# Designing a minibinder for an HD domain-containing protein from Dothideomycetes

Target sequence: MSSIESSSELPVRLLCGVTIPDTALVSAALDSAKSVSTDYTHNHIVRSLLLGFIIADKLPHTQSRDREAHAIAAILHDTGFPIGHPPHSAVLSSDKRFEVDGANCARDFLKKHGKLGEWDKHRLQLVWDAIALHTIGTIVFEKEPEVQATACGIWADFQGPDRVPGGVLTWEEYNACVRVRINDMF

Starting binder: QKMPPSPIFEEMFEELGFTSEESDKVFKKAEKEYEELSKKQPLSPPDFWLILIKYAEEELKKR

Every structure and outcome here is a computed prediction rather than a laboratory measurement.

## Step 1: lysine in place of Pro4, isoleucine in place of Pro7, leucine in place of Ile8, phenylalanine in place of Met12

Does this variant bind better or worse than the starting binder, our initial working design?

Prediction: Much worse. Binder position 4 loses its packing against target Gln159, and binder Pro46 leaves target Trp155. The other new side chains keep their predecessors' partners, and no replacement can be singled out.

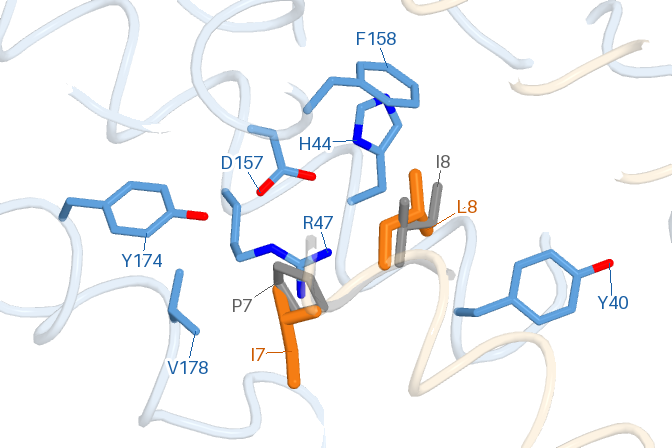
Leucine in place of Ile8 and isoleucine in place of Pro7, with old side chains gray, new ones orange, and target residues including Tyr40, His44, Arg47 and Phe158 blue. Here and below, any dashes link polar atoms that lie close in one sampled model; only those that persist from model to model count as bonds in the text.

## Step 2: serine in place of Pro45

What does this do to the strength of the complex?

Prediction: It weakens it greatly. The proline, early in the binder's third helix, rests against target Trp155, Phe158 and Gln159. Serine hydrogen-bonds to Gln159 but packs only against Phe158, and binder Ser44 loses its bond to the backbone of target Thr135. This aromatic patch seems to suit a rigid, nonpolar ring.

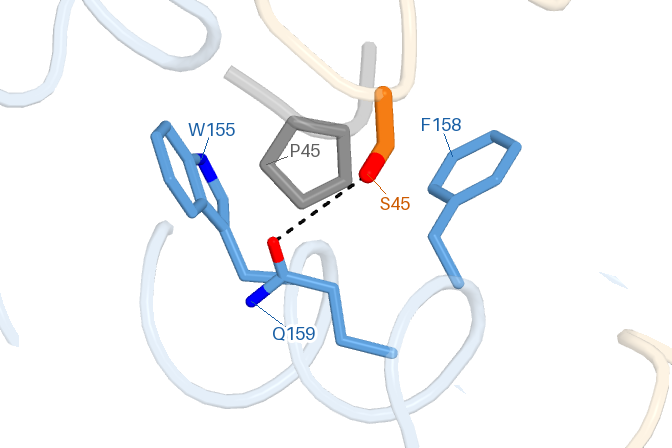
Serine in place of Pro45, with target Trp155, Phe158 and Gln159.

## Step 3: lysine in place of Glu15

What happens to binding?

Prediction: It decreases. Glu15, in the binder's first helix, lies near the like charge of target Asp39, yet hydrogen-bonds to the backbone of target Asp39 and Tyr40. Lysine keeps only the Tyr40 packing. Those bonds probably outweigh the repulsion.

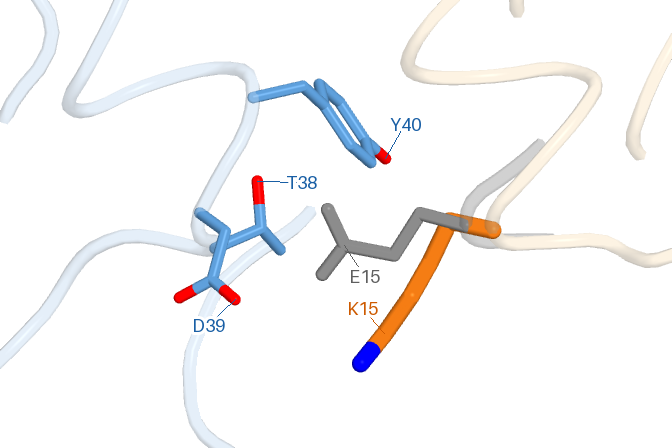
Lysine in place of Glu15, with target Asp39 and Tyr40.

## Step 4: serine in place of Pro7

Does this variant bind better or worse than the working design?

Prediction: Worse. The proline, in the binder's first helix, packs against target Arg47 and Val178. Small, polar serine only grazes them, suggesting that this spot needs nonpolar bulk.

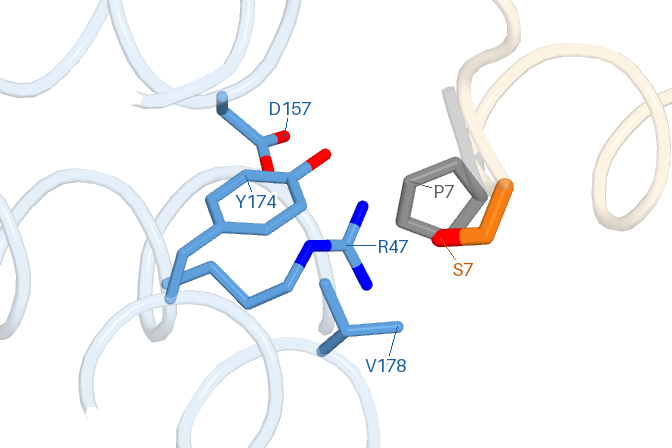
Serine in place of Pro7, with target Arg47 and Val178.

## Step 5: valine in place of Pro7

How does this affect the strength of the complex?

Prediction: Nothing notable changes, and proline stays. Valine preserves the packing against target Arg47 and Val178, so a compact nonpolar surface appears to matter more than the ring itself.

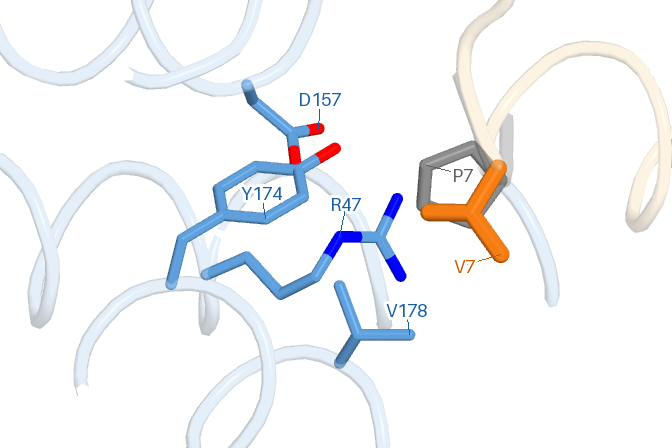
Valine in place of Pro7, with target Arg47 and Val178.

## Step 6: valine in place of Ser6

What happens to binding with this replacement?

Prediction: It falls steeply. Ser6, just before the binder's first helix, hydrogen-bonds to the backbone of target Asp157. Valine still touches target Phe158 but has no hydroxyl to make that bond. Binder Ser44 also loses hold of target Thr135 and Trp155, hinting at a wider shift.

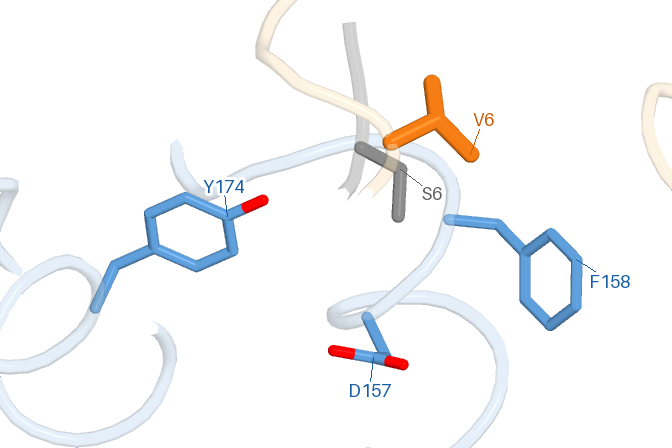
Valine in place of Ser6, with target Asp157 and Phe158.

## Step 7: aspartate in place of Glu57

Is binding better or worse than in the working design?

Prediction: Neither; it is about the same, and glutamate stays. The shorter side chain, in the binder's third helix, no longer reaches target Ile83, a contact that seems dispensable.

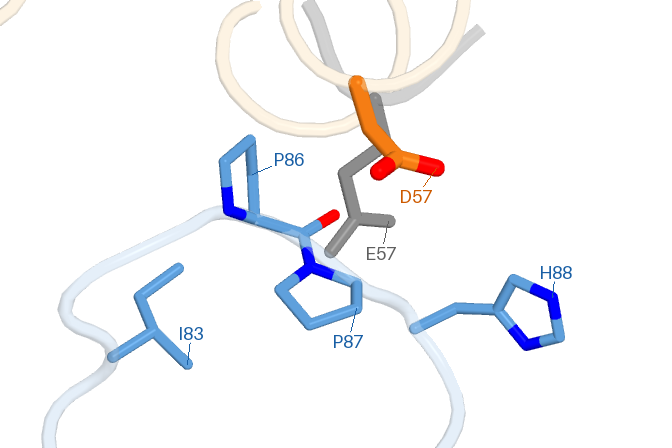
Aspartate in place of Glu57, with target Ile83, Pro86, Pro87 and His88.

## Step 8: glutamate in place of Pro4, isoleucine in place of Pro7, proline in place of Ile8, glutamine in place of Glu57

What do these replacements do to the strength of the complex?

Prediction: They weaken it. Binder positions 4, 7 and 8 lose target Gln159, Arg47 and His44, respectively, while position 57 keeps target Ile83. Binder Ser6 also loses its hydrogen bond. Proline at position 8 may distort the helix, but its effect is not isolated.

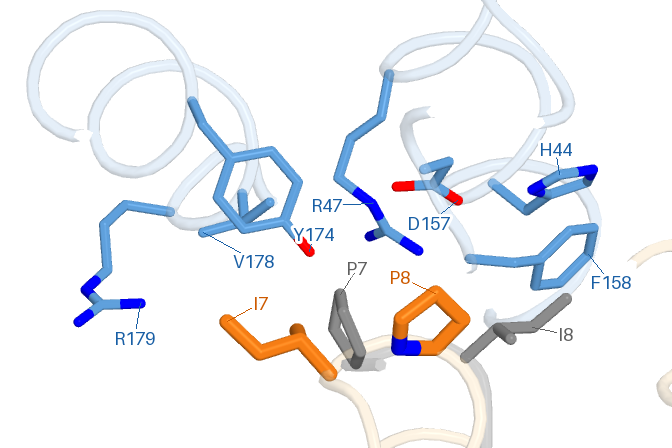
Proline in place of Ile8 and isoleucine in place of Pro7, with target His44, Arg47, Asp157 and Phe158.

## Step 9: phenylalanine in place of Pro7, serine in place of Glu15, asparagine in place of Ser44, arginine in place of Asp47

What happens to binding?

Prediction: It decreases sharply. The phenylalanine adds packing against target Tyr174, and the arginine forms a salt bridge with target Glu99, though close to positive target Arg97. Meanwhile, binder positions 6 and 15 lose their bonds to the target backbone, and position 44 leaves target Trp155. These losses plausibly outweigh the gains.

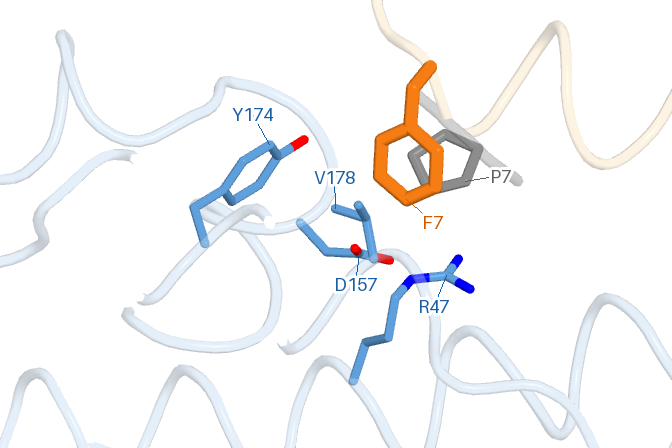
Phenylalanine in place of Pro7, with target Arg47, Tyr174 and Val178.

## Step 10: glycine in place of Gln1, isoleucine in place of Pro7, phenylalanine in place of Met12, glutamine in place of Glu57

Does this variant bind better or worse than the working design?

Prediction: Far worse, with no reliable bound arrangement to inspect. The replacements at positions 7 and 12, which faced target Arg47, Val178 and Tyr40, also appear in step 1. That makes them suspects, without establishing a cause.

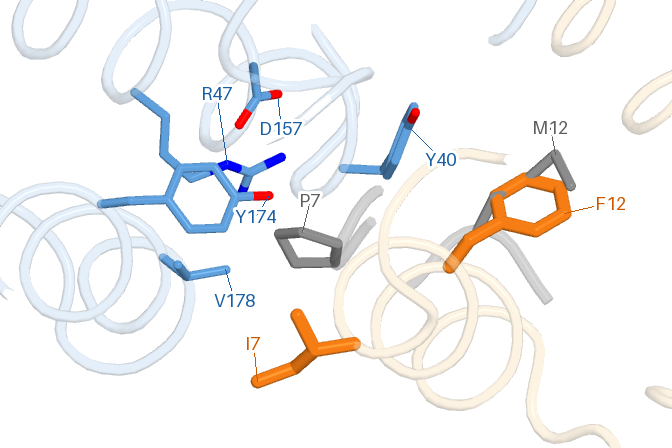
Isoleucine in place of Pro7 and phenylalanine in place of Met12, with target Tyr40, Arg47 and Val178.

## Step 11: leucine in place of Met12, aspartate in place of Glu15, threonine in place of Asp47, tryptophan in place of Leu50

What becomes of the strength of the complex?

Prediction: It drops greatly, and the binder's placement is uncertain. Aspartate may be too short for Glu15's hydrogen bonds, or tryptophan too large where leucine met target Phe98. Neither idea can be checked against contacts.

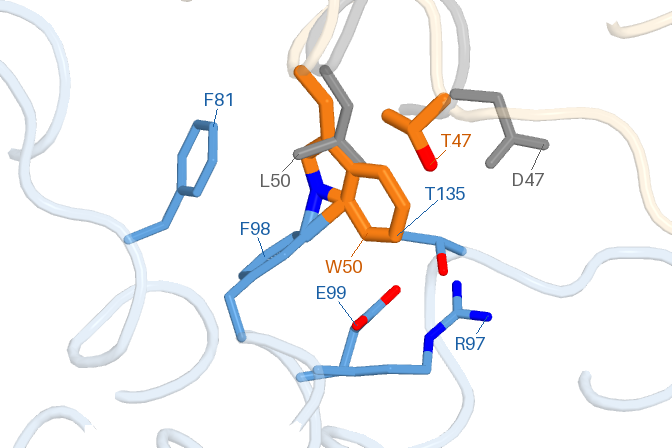
Tryptophan in place of Leu50 and threonine in place of Asp47, with target Phe81, Phe98 and Thr135.

## Step 12: phenylalanine in place of Met3

What happens to binding?

Prediction: It increases, and this becomes the working design. The methionine, in the binder's opening loop, only brushes target Phe158. Phenylalanine packs against target Gln159, which also gains a hydrogen bond from binder Gln1. The flat ring may steady this end of the chain, although binder Glu11 loses its packing against target Arg181.

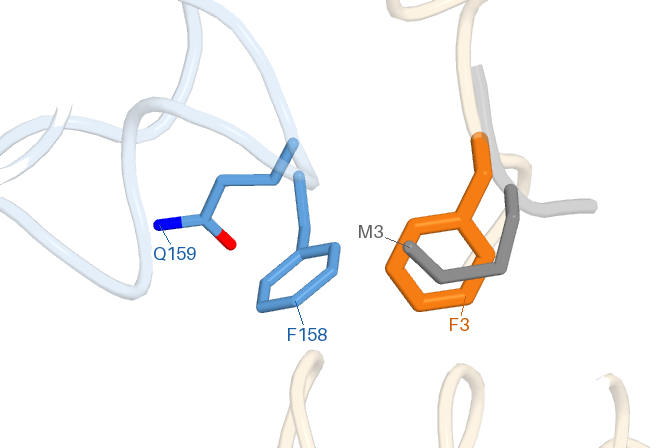
Phenylalanine in place of Met3, with target Phe158 and Gln159.

## Step 13: proline in place of Glu15

Does this variant bind better or worse than the working design?

Prediction: Much worse. The hydrogen bonds and packing with target Asp39 and Tyr40 vanish. Proline may also disrupt the binder's first helix, which could explain why the loss exceeds that with lysine.

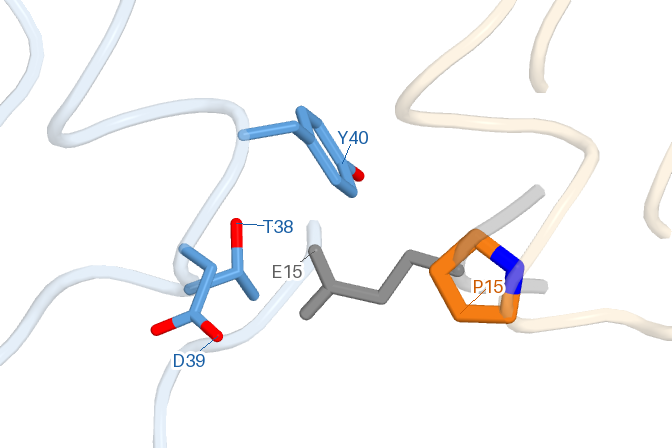
Proline in place of Glu15, with target Asp39 and Tyr40.

## Step 14: phenylalanine in place of Leu50

What does this do to the strength of the complex?

Prediction: Nothing notable, so leucine stays. This position in the binder's third helix trades target Phe98 for target Phe81, apparently an even exchange of hydrophobic partners.

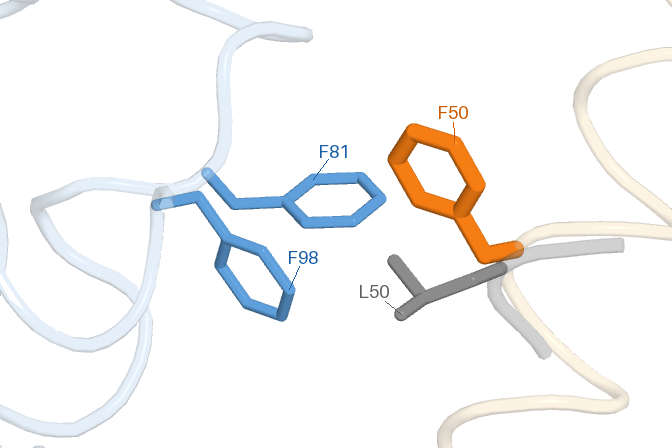
Phenylalanine in place of Leu50, with target Phe81 and Phe98.

## Step 15: valine in place of Ile8, phenylalanine in place of Trp49, methionine in place of Leu50, valine in place of Ile53

What happens to binding?

Prediction: It increases, and all four replacements join the working design. Binder Val8 keeps target His44 and Phe158, while binder Phe49 keeps target Tyr40, Phe81 and Phe158. Flexible Met50 reaches both target Phe81 and Phe98, though binder Val53 gives up target Ile83. Trimmer hydrophobic side chains may fit this aromatic surface better, but the credit cannot be divided.

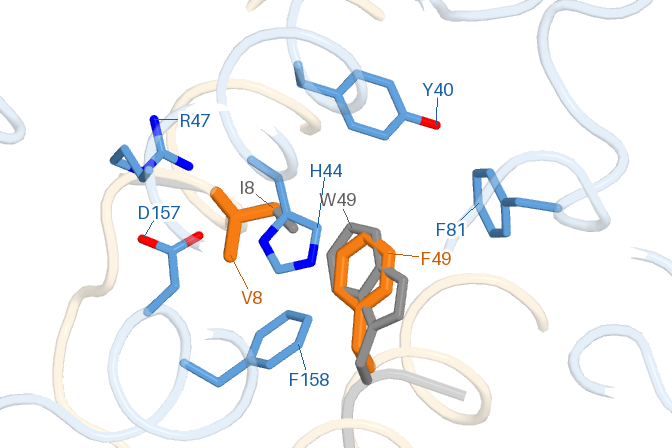
Valine in place of Ile8 and phenylalanine in place of Trp49, with target Tyr40, His44, Phe81 and Phe158.

## Step 16: phenylalanine in place of Gln1, glutamate in place of Pro7, threonine in place of Glu11, phenylalanine in place of Glu57

Is binding better or worse than in the working design?

Prediction: Far worse, and no dependable complex emerges. Threonine cannot reproduce Glu11's salt bridge with target Arg47, nor phenylalanine Gln1's hydrogen bond to target Gln159. Position 7 also turns charged where nonpolar packing has served. Any of these could contribute.

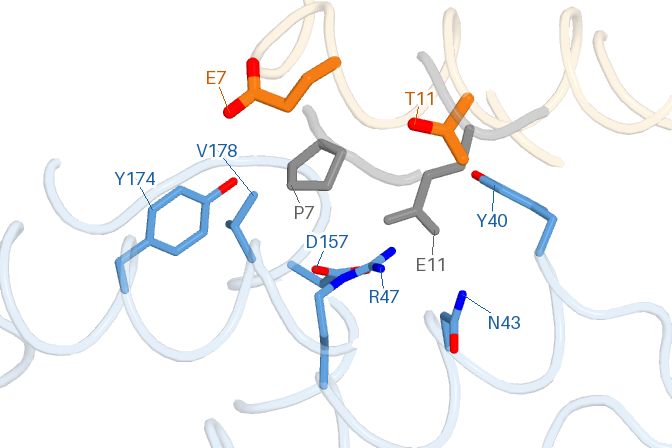
Threonine in place of Glu11 and glutamate in place of Pro7, with target Asn43, Arg47 and Val178.

## Step 17: glutamine in place of Leu43

How does this affect the strength of the complex?

Prediction: It weakens it greatly, leaving the binder's position unresolved. Leu43 has no stable contact with the target, so contacts do not explain this. It may support the binder's loop leading into Ser44 and Pro45.

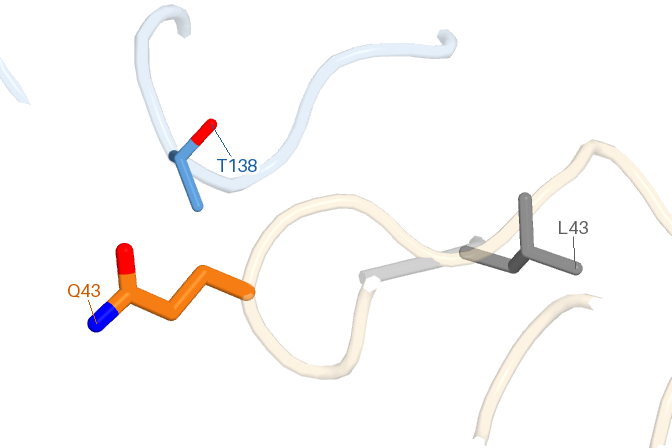
Glutamine in place of Leu43, laid onto the earlier design's pose near target Thr138.

## Step 18: asparagine in place of Pro4, arginine in place of Pro5, glutamine in place of Glu31, glutamine in place of Asp47

What happens to binding?

Prediction: It increases, and all four replacements are kept. Binder position 4 leaves target Gln159, positions 5 and 31 still lack steady contacts, and Gln47 only skims target Arg97, Thr135 and Ile136. Binder Ser6 moves its hydrogen bond from the backbone of target Asp157 to that of Phe158, and binder Val53 reaches target Ile83. The contacts offer no clear explanation, so the benefit may be indirect.

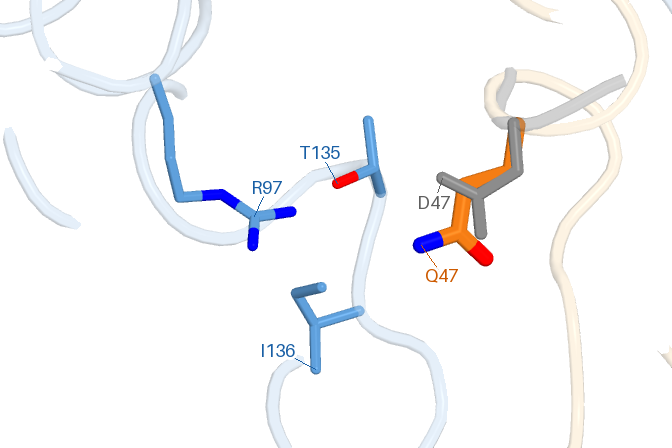
Glutamine in place of Asp47, with target Arg97, Thr135 and Ile136.

## The resulting design

The best design combines steps 12, 15 and 18. It has a confidently modelled interface and is predicted to bind far better than the starting binder.

Final binder: QKFNRSPVFEEMFEELGFTSEESDKVFKKAQKEYEELSKKQPLSPPQFFMILVKYAEEELKKR

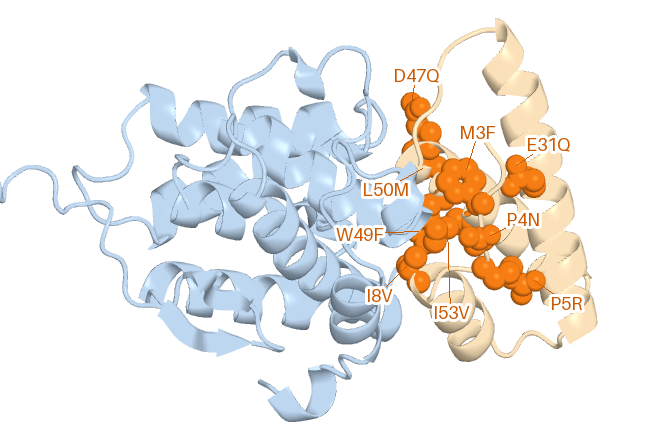
The whole final complex, with the target pale blue, the binder pale orange and side chains that differ from the start as orange spheres.

## What this target wants

The predictions favor moderately sized nonpolar side chains against the target's Tyr40, Phe81, Phe98, Trp155 and Phe158. The binder supplies Val8, Phe9, Met12, Pro45, Pro46, Phe49, Met50 and Val53, though only some are tested individually. Position 7 suits proline or valine against target Val178, and position 3 suits phenylalanine against target Gln159.

They also favor keeping the binder's polar anchors: Ser6, Glu15 and Ser44 bond to the target backbone, while Glu11 pairs with target Arg47. The evidence is most direct for Ser6 and Glu15. Positions 50 and 57 allow some latitude.

The replacements to avoid, by these predictions, are serine at binder position 7 or 45, valine at 6, lysine or proline at 15, and glutamine at 43, even though that position makes no steady contact with the target.